Interviewer: An exposed phenylalanine in a target loop, beside a strand tryptophan, stands out at this site. The target is a VOC family protein from Streptomyces, and the binder is a nanobody, both numbered sequentially.

Target: MLGDSRGSSGDSVDDIDRAVGELAARGVVFERYEAFDQDAKGIAREAPGPAIAWFKDPAGNIVSVLQPNGT

Starting nanobody: QVQLVESGGGSVQAGGSLRLSCAASGKTDLIYGMGWFRQAPGKEREGVAALSTSGGSTYYADSVKGRFTVSLDNAKNTVYLQMNSLKPEDTALYYCAASHYFPRRVVFKQPYEYWGQGTQVTVSA

Co-folded model of the target and the binder:
Amino acid sequence: MLGDSRGSSGDSVDDIDRAVGELAARGVVFERYEAFDQDAKGIAREAPGPAIAWFKDPAGNIVSVLQPNGT
Amino acid sequence: QVQLVESGGGSVQAGGSLRLSCAASGKTDLIYGMGWFRQAPGKEREGVAALSTSGGSTYYADSVKGRFTVSLDNAKNTVYLQMNSLKPEDTALYYCAASHYFPRRVVFKQPYEYWGQGTQVTVSA
């Protein structure tokens, strides 16, 4: 299997709202988790930590998009 | 971009001890949570122990509290699981996992982006 989790990554971005919006426009479905406080786009912003959203690649691995420093 | 390699598994008699290591490499600067999961044959994978890489907070499954200790060596980017007083019920494949998200009260249910291949622990009665 070429899509093992060791090769999966988070993608650090300067503007998570824009990045998530662009990915959603391309058909990416962002994961929602009941226990997390995520906005309508699926972004979690609870301090401390980065603003972050998750989706699955075609192999089912968890991939994230994050903006360091949580702003 | 992050790779996790577990080591330290093996066979031991009940009451014995083992220490697992998980070496992280790659772009580790945005890893805020690391932890250990295990899966026994015929059972679902369960969380064992986890820690915050920045605050030092630790989290344990009830079944291992008092027996297992998770720790981090920041200089080596290595997480350890010291397993004492081992029981046959601890027999499982143990996985290291890492996350870009800070550990929360549901630390074992948050998504983890990176996983190791697993190291086998077998505890004989």

How do they meet?

Designer: The nanobody's CDR3 loop covers that phenylalanine, F36, and the target's I52 and W54, while CDR1 reaches L66 and P68. All structures and binding effects here come from computation rather than measurement.

Interviewer: Substitutions are always in the nanobody, and each round is compared with the baseline, the best design so far. What about L30V, Y101R, F102P and Y114V together?

Designer: L30 touches the target's L66 and P68; Y101 touches F36, A44, I52 and W54; F102 meets P48 and G49; and Y114 lies along S8 to G10. Predicted affinity decreases, and no reliable pose emerges. Removing so much aromatic surface may hurt, but the effects can't be separated.

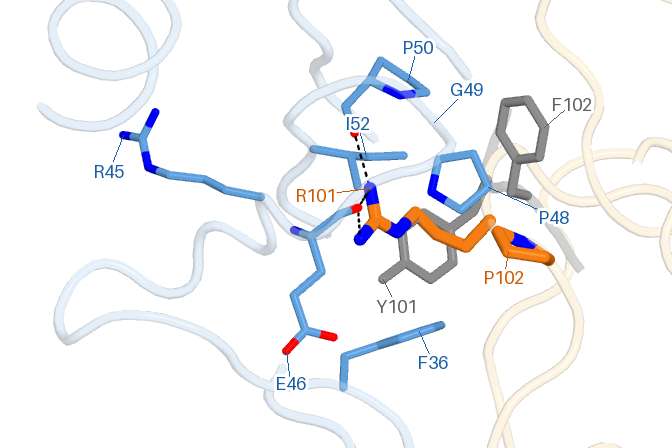
Y101R and F102P near the target's F36, P48 and I52, with old side chains gray, new ones orange and target residues blue. Here and below, any dashes link polar atoms that lie close in one sampled model; the discussion ignores those that don't recur across predictions.

Interviewer: And Y32F, H100Q, Q110I and E113R?

Designer: Y32 rests on the target's P50, H100 on G10 and L66, and Q110 on F36, while E113 hydrogen-bonds to W54 and S64. The set is predicted to destabilize the complex, leaving the pose uncertain. Arginine can't accept hydrogen bonds as glutamate does, which is one possible cause.

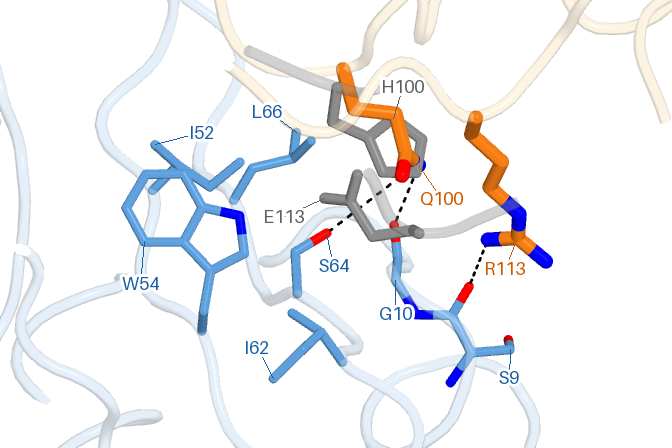
H100Q and E113R with the target's G10, W54, S64 and L66.

Interviewer: What about M34L, H100Q, P103S and V106I?

Designer: M34 and P103 have no consistent partner, H100 hydrogen-bonds to the target's G10 backbone, and V106 touches A35 and F36. This variant is less likely to bind, by the model, and has no dependable placement. H100Q recurs, making it a suspect, though it isn't isolated.

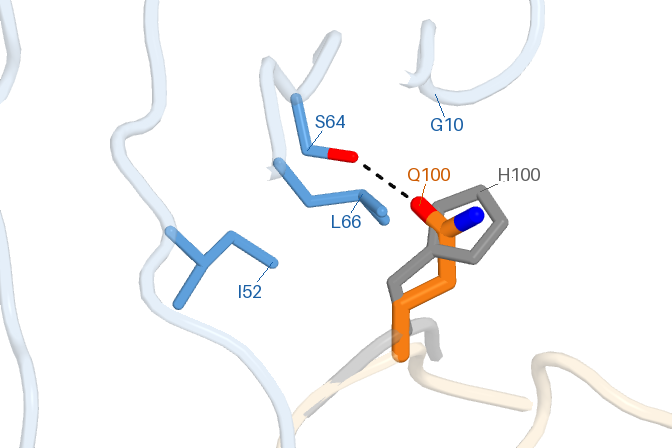
H100Q beside the target's G10 and L66.

Interviewer: What does Y101V do alone?

Designer: It replaces the CDR3 ring lying against the target's F36, A44, I52 and W54. Predicted affinity stays about level. Valine loses A44 but keeps the others, so a small hydrophobic group apparently suffices.

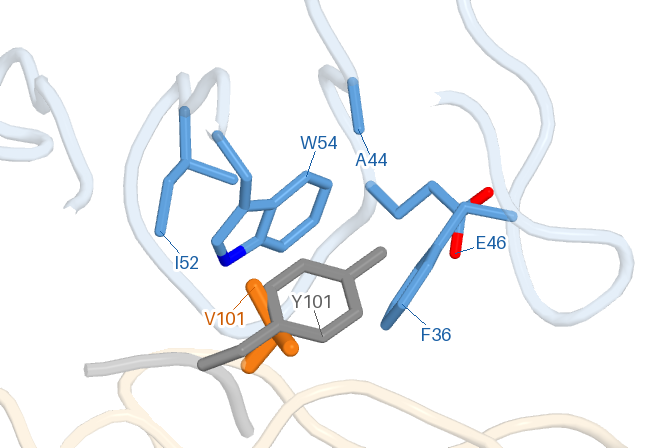
Y101V among the target's F36, A44, I52 and W54.

Interviewer: And P111E?

Designer: P111, in CDR3, nestles against the target's Y33, F36 and W54. Predicted affinity decreases, with no convincing pose. Those aromatic rings probably suit proline's nonpolar ring better than a charge.

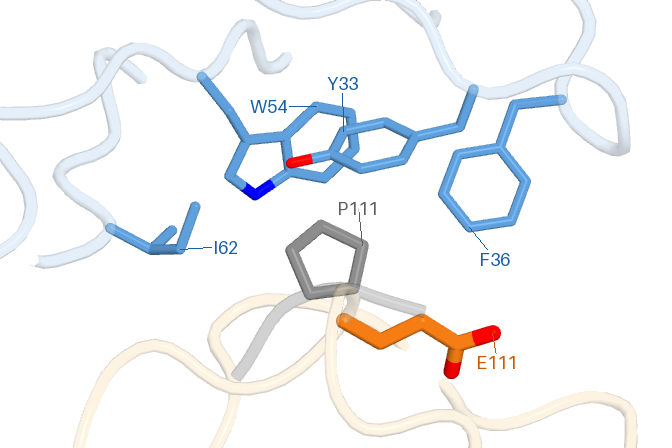
P111E laid onto the earlier pose, near the target's Y33, F36 and W54.

Interviewer: How about P103S by itself?

Designer: P103 makes no lasting target contact. By the model, binding is about as likely as before. Serine just grazes F36, and this proline seems dispensable. The starting design remains the baseline.

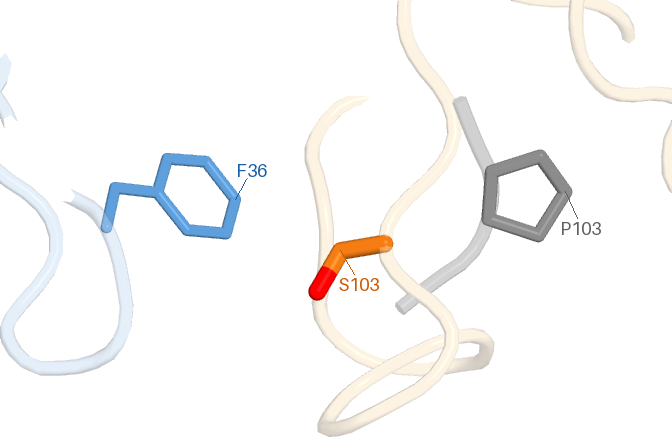
P103S near the target's F36, with the old binder laid onto the new pose.

Interviewer: Suppose Y101V and P103S come with Y32K and G55D?

Designer: That also changes Y32, against the target's P50, and G55, a CDR2 residue without steady contacts. Predicted affinity increases, and all four enter the baseline. S103 now sits against F36, H100 reaches I52, and R105 hydrogen-bonds to the target's E34 backbone. Neither K32 nor D55 holds a contact, and the other two are neutral alone, so no single substitution earns the credit.

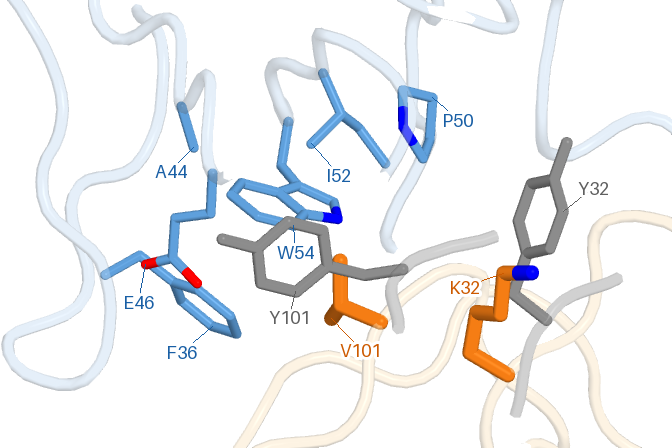
Y101V and Y32K with the target's F36, P50, I52 and W54.

Interviewer: What happens with Y114W?

Designer: Y114, late in CDR3, lies on the target's S9 and hydrogen-bonds to the G10 backbone. Predicted affinity decreases sharply, and the pose becomes unreliable. The larger indole may not fit so close to the target's backbone.

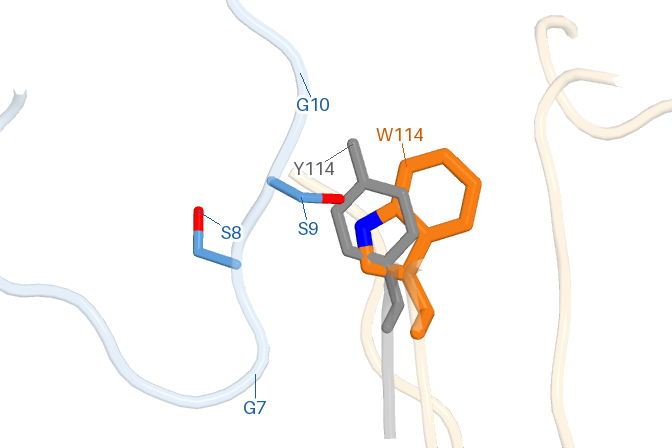
Y114W beside the target's G7, S8, S9 and G10.

Interviewer: And L30Y, S103R, V106P and Y112N?

Designer: L30 brushes the target's S12, L66 and P68, S103 touches F36, V106 touches A35, and Y112 skims I62. Together they are predicted to destabilize the complex. R103 gains a salt bridge to the target's E46, but P106 hardly reaches A35, and R105 and E113 lose backbone hydrogen bonds. Those losses may outweigh the new charge pair.

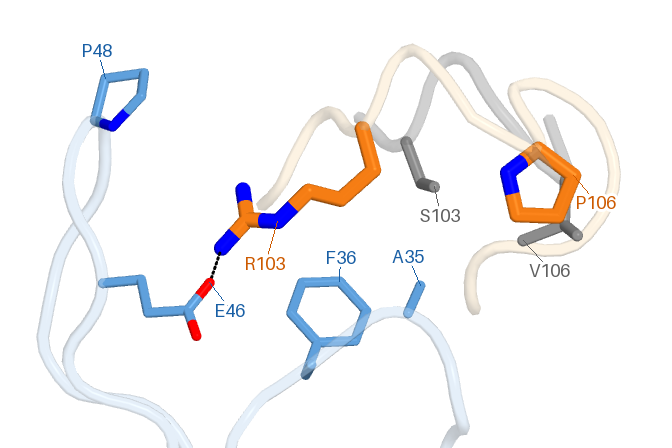
S103R and V106P near the target's A35, F36 and E46.

Interviewer: What about Q110N?

Designer: Q110, in CDR3, leans on the target's F36. The variant is far less likely to bind, by the model, and lacks a trustworthy pose. Asparagine keeps the amide but is a carbon shorter, suggesting that reach matters.

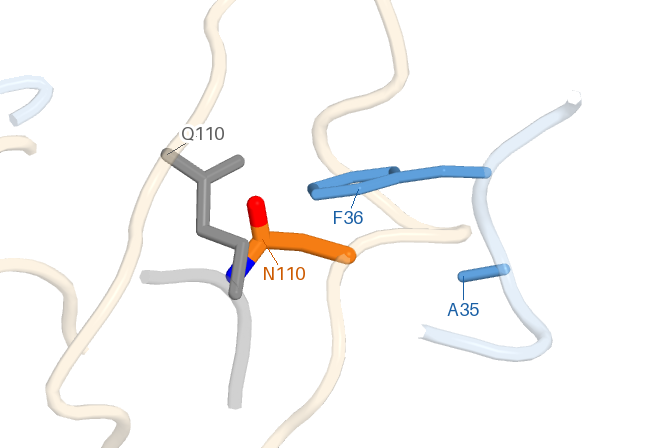
Q110N beside the target's A35 and F36.

Interviewer: And V101L, V106M, P111V and Y112M?

Designer: V101 and P111 share the target's F36 and W54, V106 touches A35, and Y112 is at the edge of I62. Predicted affinity decreases steeply, with no settled pose. All the replacements are hydrophobic, so shape may matter as much as greasiness.

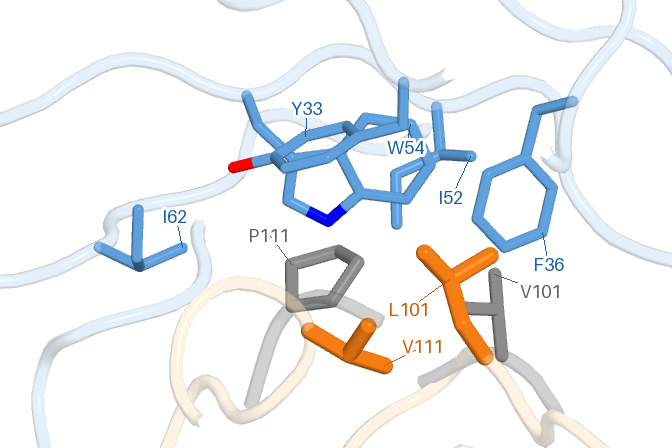
V101L and P111V laid onto the earlier pose, near the target's Y33, F36, I52 and W54.

Interviewer: What does V106M do separately?

Designer: V106 contacts only the target's A35. The substitution is predicted to stabilize the complex and joins the baseline. Methionine spans E34 and A35, its flexible length plausibly following that loop better, even though H100 loses I52 and E113 loses its hydrogen bond to W54.

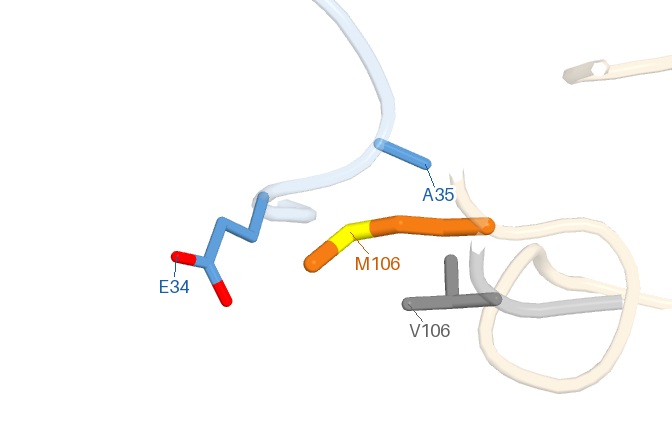
V106M against the target's E34 and A35.

Interviewer: And next door, R105K?

Designer: R105 hydrogen-bonds to the target's E34 backbone. With lysine, the nanobody is more likely to bind, by the model, and this becomes the baseline. K105 keeps the positive charge but has no regular partner, so the contacts don't explain the gain.

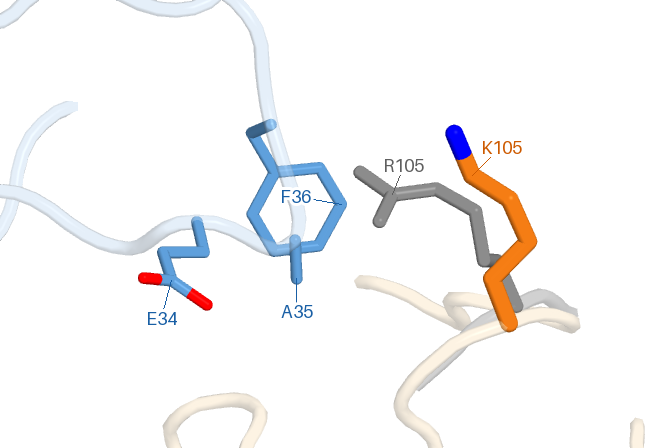
R105K near the target's E34, A35 and F36.

Interviewer: How about Y112T?

Designer: Y112 only skims the target's I62. Predicted affinity decreases greatly. Threonine skims it too, but L30 loses P68, and E113 loses its backbone hydrogen bond to S9 while Y114 gains one. The tyrosine may support the shape of CDR3.

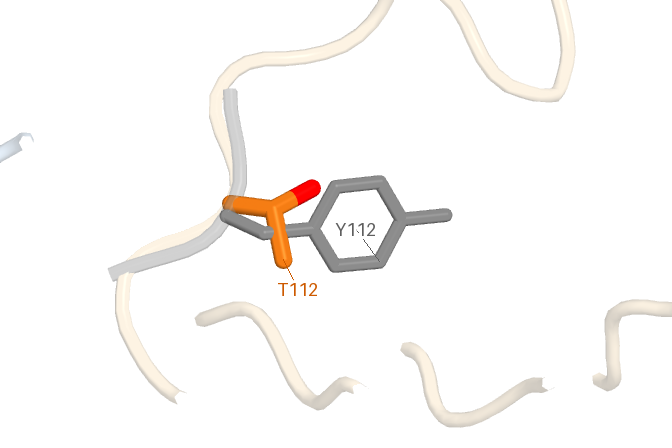
Y112T, with no target residue close enough to be drawn.

Interviewer: And Q110M?

Designer: Q110 still rests on the target's F36. The change is predicted to destabilize the complex. Methionine keeps that contact, but the hydrogen bonds shift: E113 trades S9 for G10, and Y114 loses G10. With the asparagine result, this suggests that both glutamine's length and its amide matter.

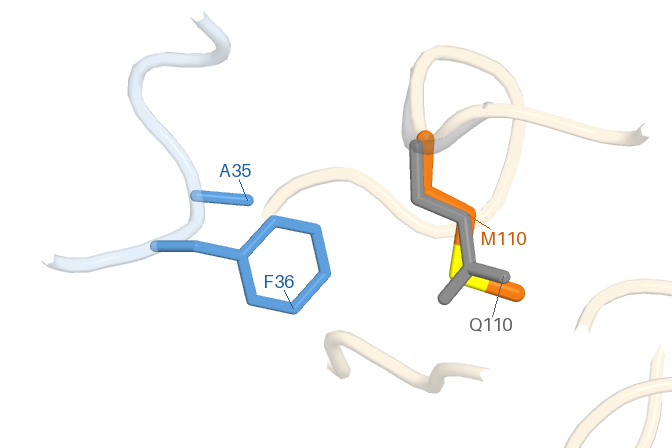
Q110M beside the target's A35 and F36.

Interviewer: What about H100T, M106Y, P111W and E113S?

Designer: H100 touches the target's L66, M106 covers E34 and A35, P111 meets the aromatic cluster, and E113 hydrogen-bonds to S9 and S64. Binding is much less likely, by the model, and no clear pose forms. Crowding at 111 or lost reach at 113 could each contribute.

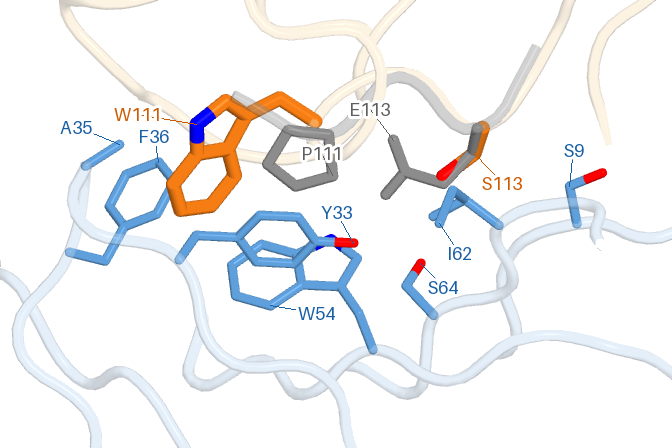
P111W and E113S laid onto the earlier pose, near the target's S9, Y33, F36, W54 and S64.

Interviewer: And M106Y alone?

Designer: M106 lies across the target's E34 and A35. Predicted affinity decreases. Tyrosine touches the same residues, so the contacts say little, though a rigid ring may adapt less well than methionine.

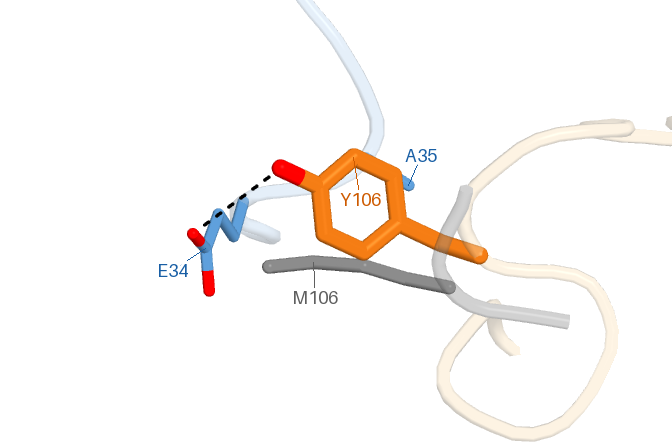
M106Y against the target's E34 and A35.

Interviewer: What does L30W do?

Designer: L30, in CDR1, touches the target's P68. The substitution is predicted to destabilize the complex severely. Tryptophan keeps P68, and E113 now touches W54, which doesn't account for the drop. Excess bulk is one possibility.

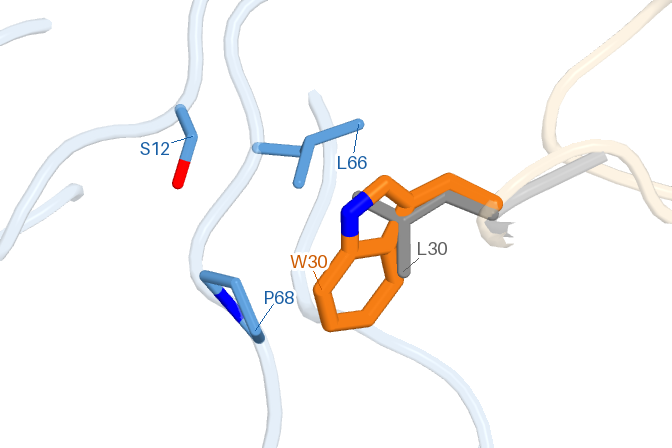
L30W near the target's S12, L66 and P68.

Interviewer: Which design comes out best?

Designer: The one carrying Y32K, G55D, Y101V, P103S, R105K and V106M. Its predicted affinity is far above the start's, though confidence in the modelled interface is only moderate.

Final nanobody: QVQLVESGGGSVQAGGSLRLSCAASGKTDLIKGMGWFRQAPGKEREGVAALSTSDGSTYYADSVKGRFTVSLDNAKNTVYLQMNSLKPEDTALYYCAASHVFSRKMVFKQPYEYWGQGTQVTVSA

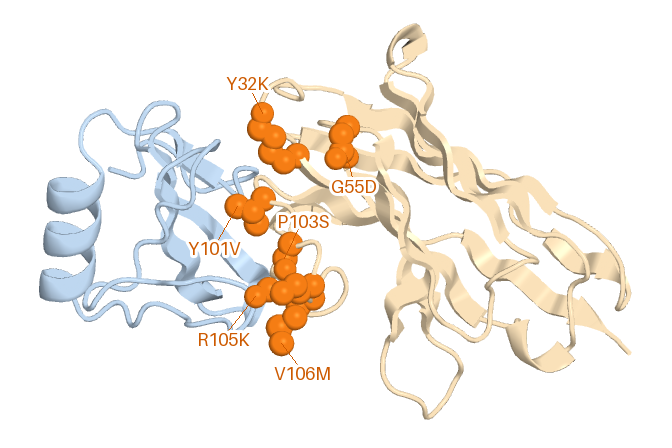
The whole final complex, with the target pale blue, the binder pale orange and side chains that differ from the start as orange spheres.

Interviewer: So what does this target want from a binder?

Designer: The predictions favor compact nonpolar side chains, the nanobody's V101 and P111, against the target's patch of Y33, F36, I52 and W54. Around it, they favor glutamine at binder position 110 against F36, flexible methionine at 106 over E34 and A35, and lysine over arginine at 105. The nanobody's E113 and Y114 supply hydrogen bonds to the target's S9, G10 and S64, while H100 and L30 cover L66 and P68, although H100 and E113 change only in combinations.

The predictions argue against a negative charge at binder position 111, tryptophan at 30 or 114, tyrosine at 106, and a shorter or nonpolar residue at 110. They also favor keeping Y112, despite how little of the target it touches.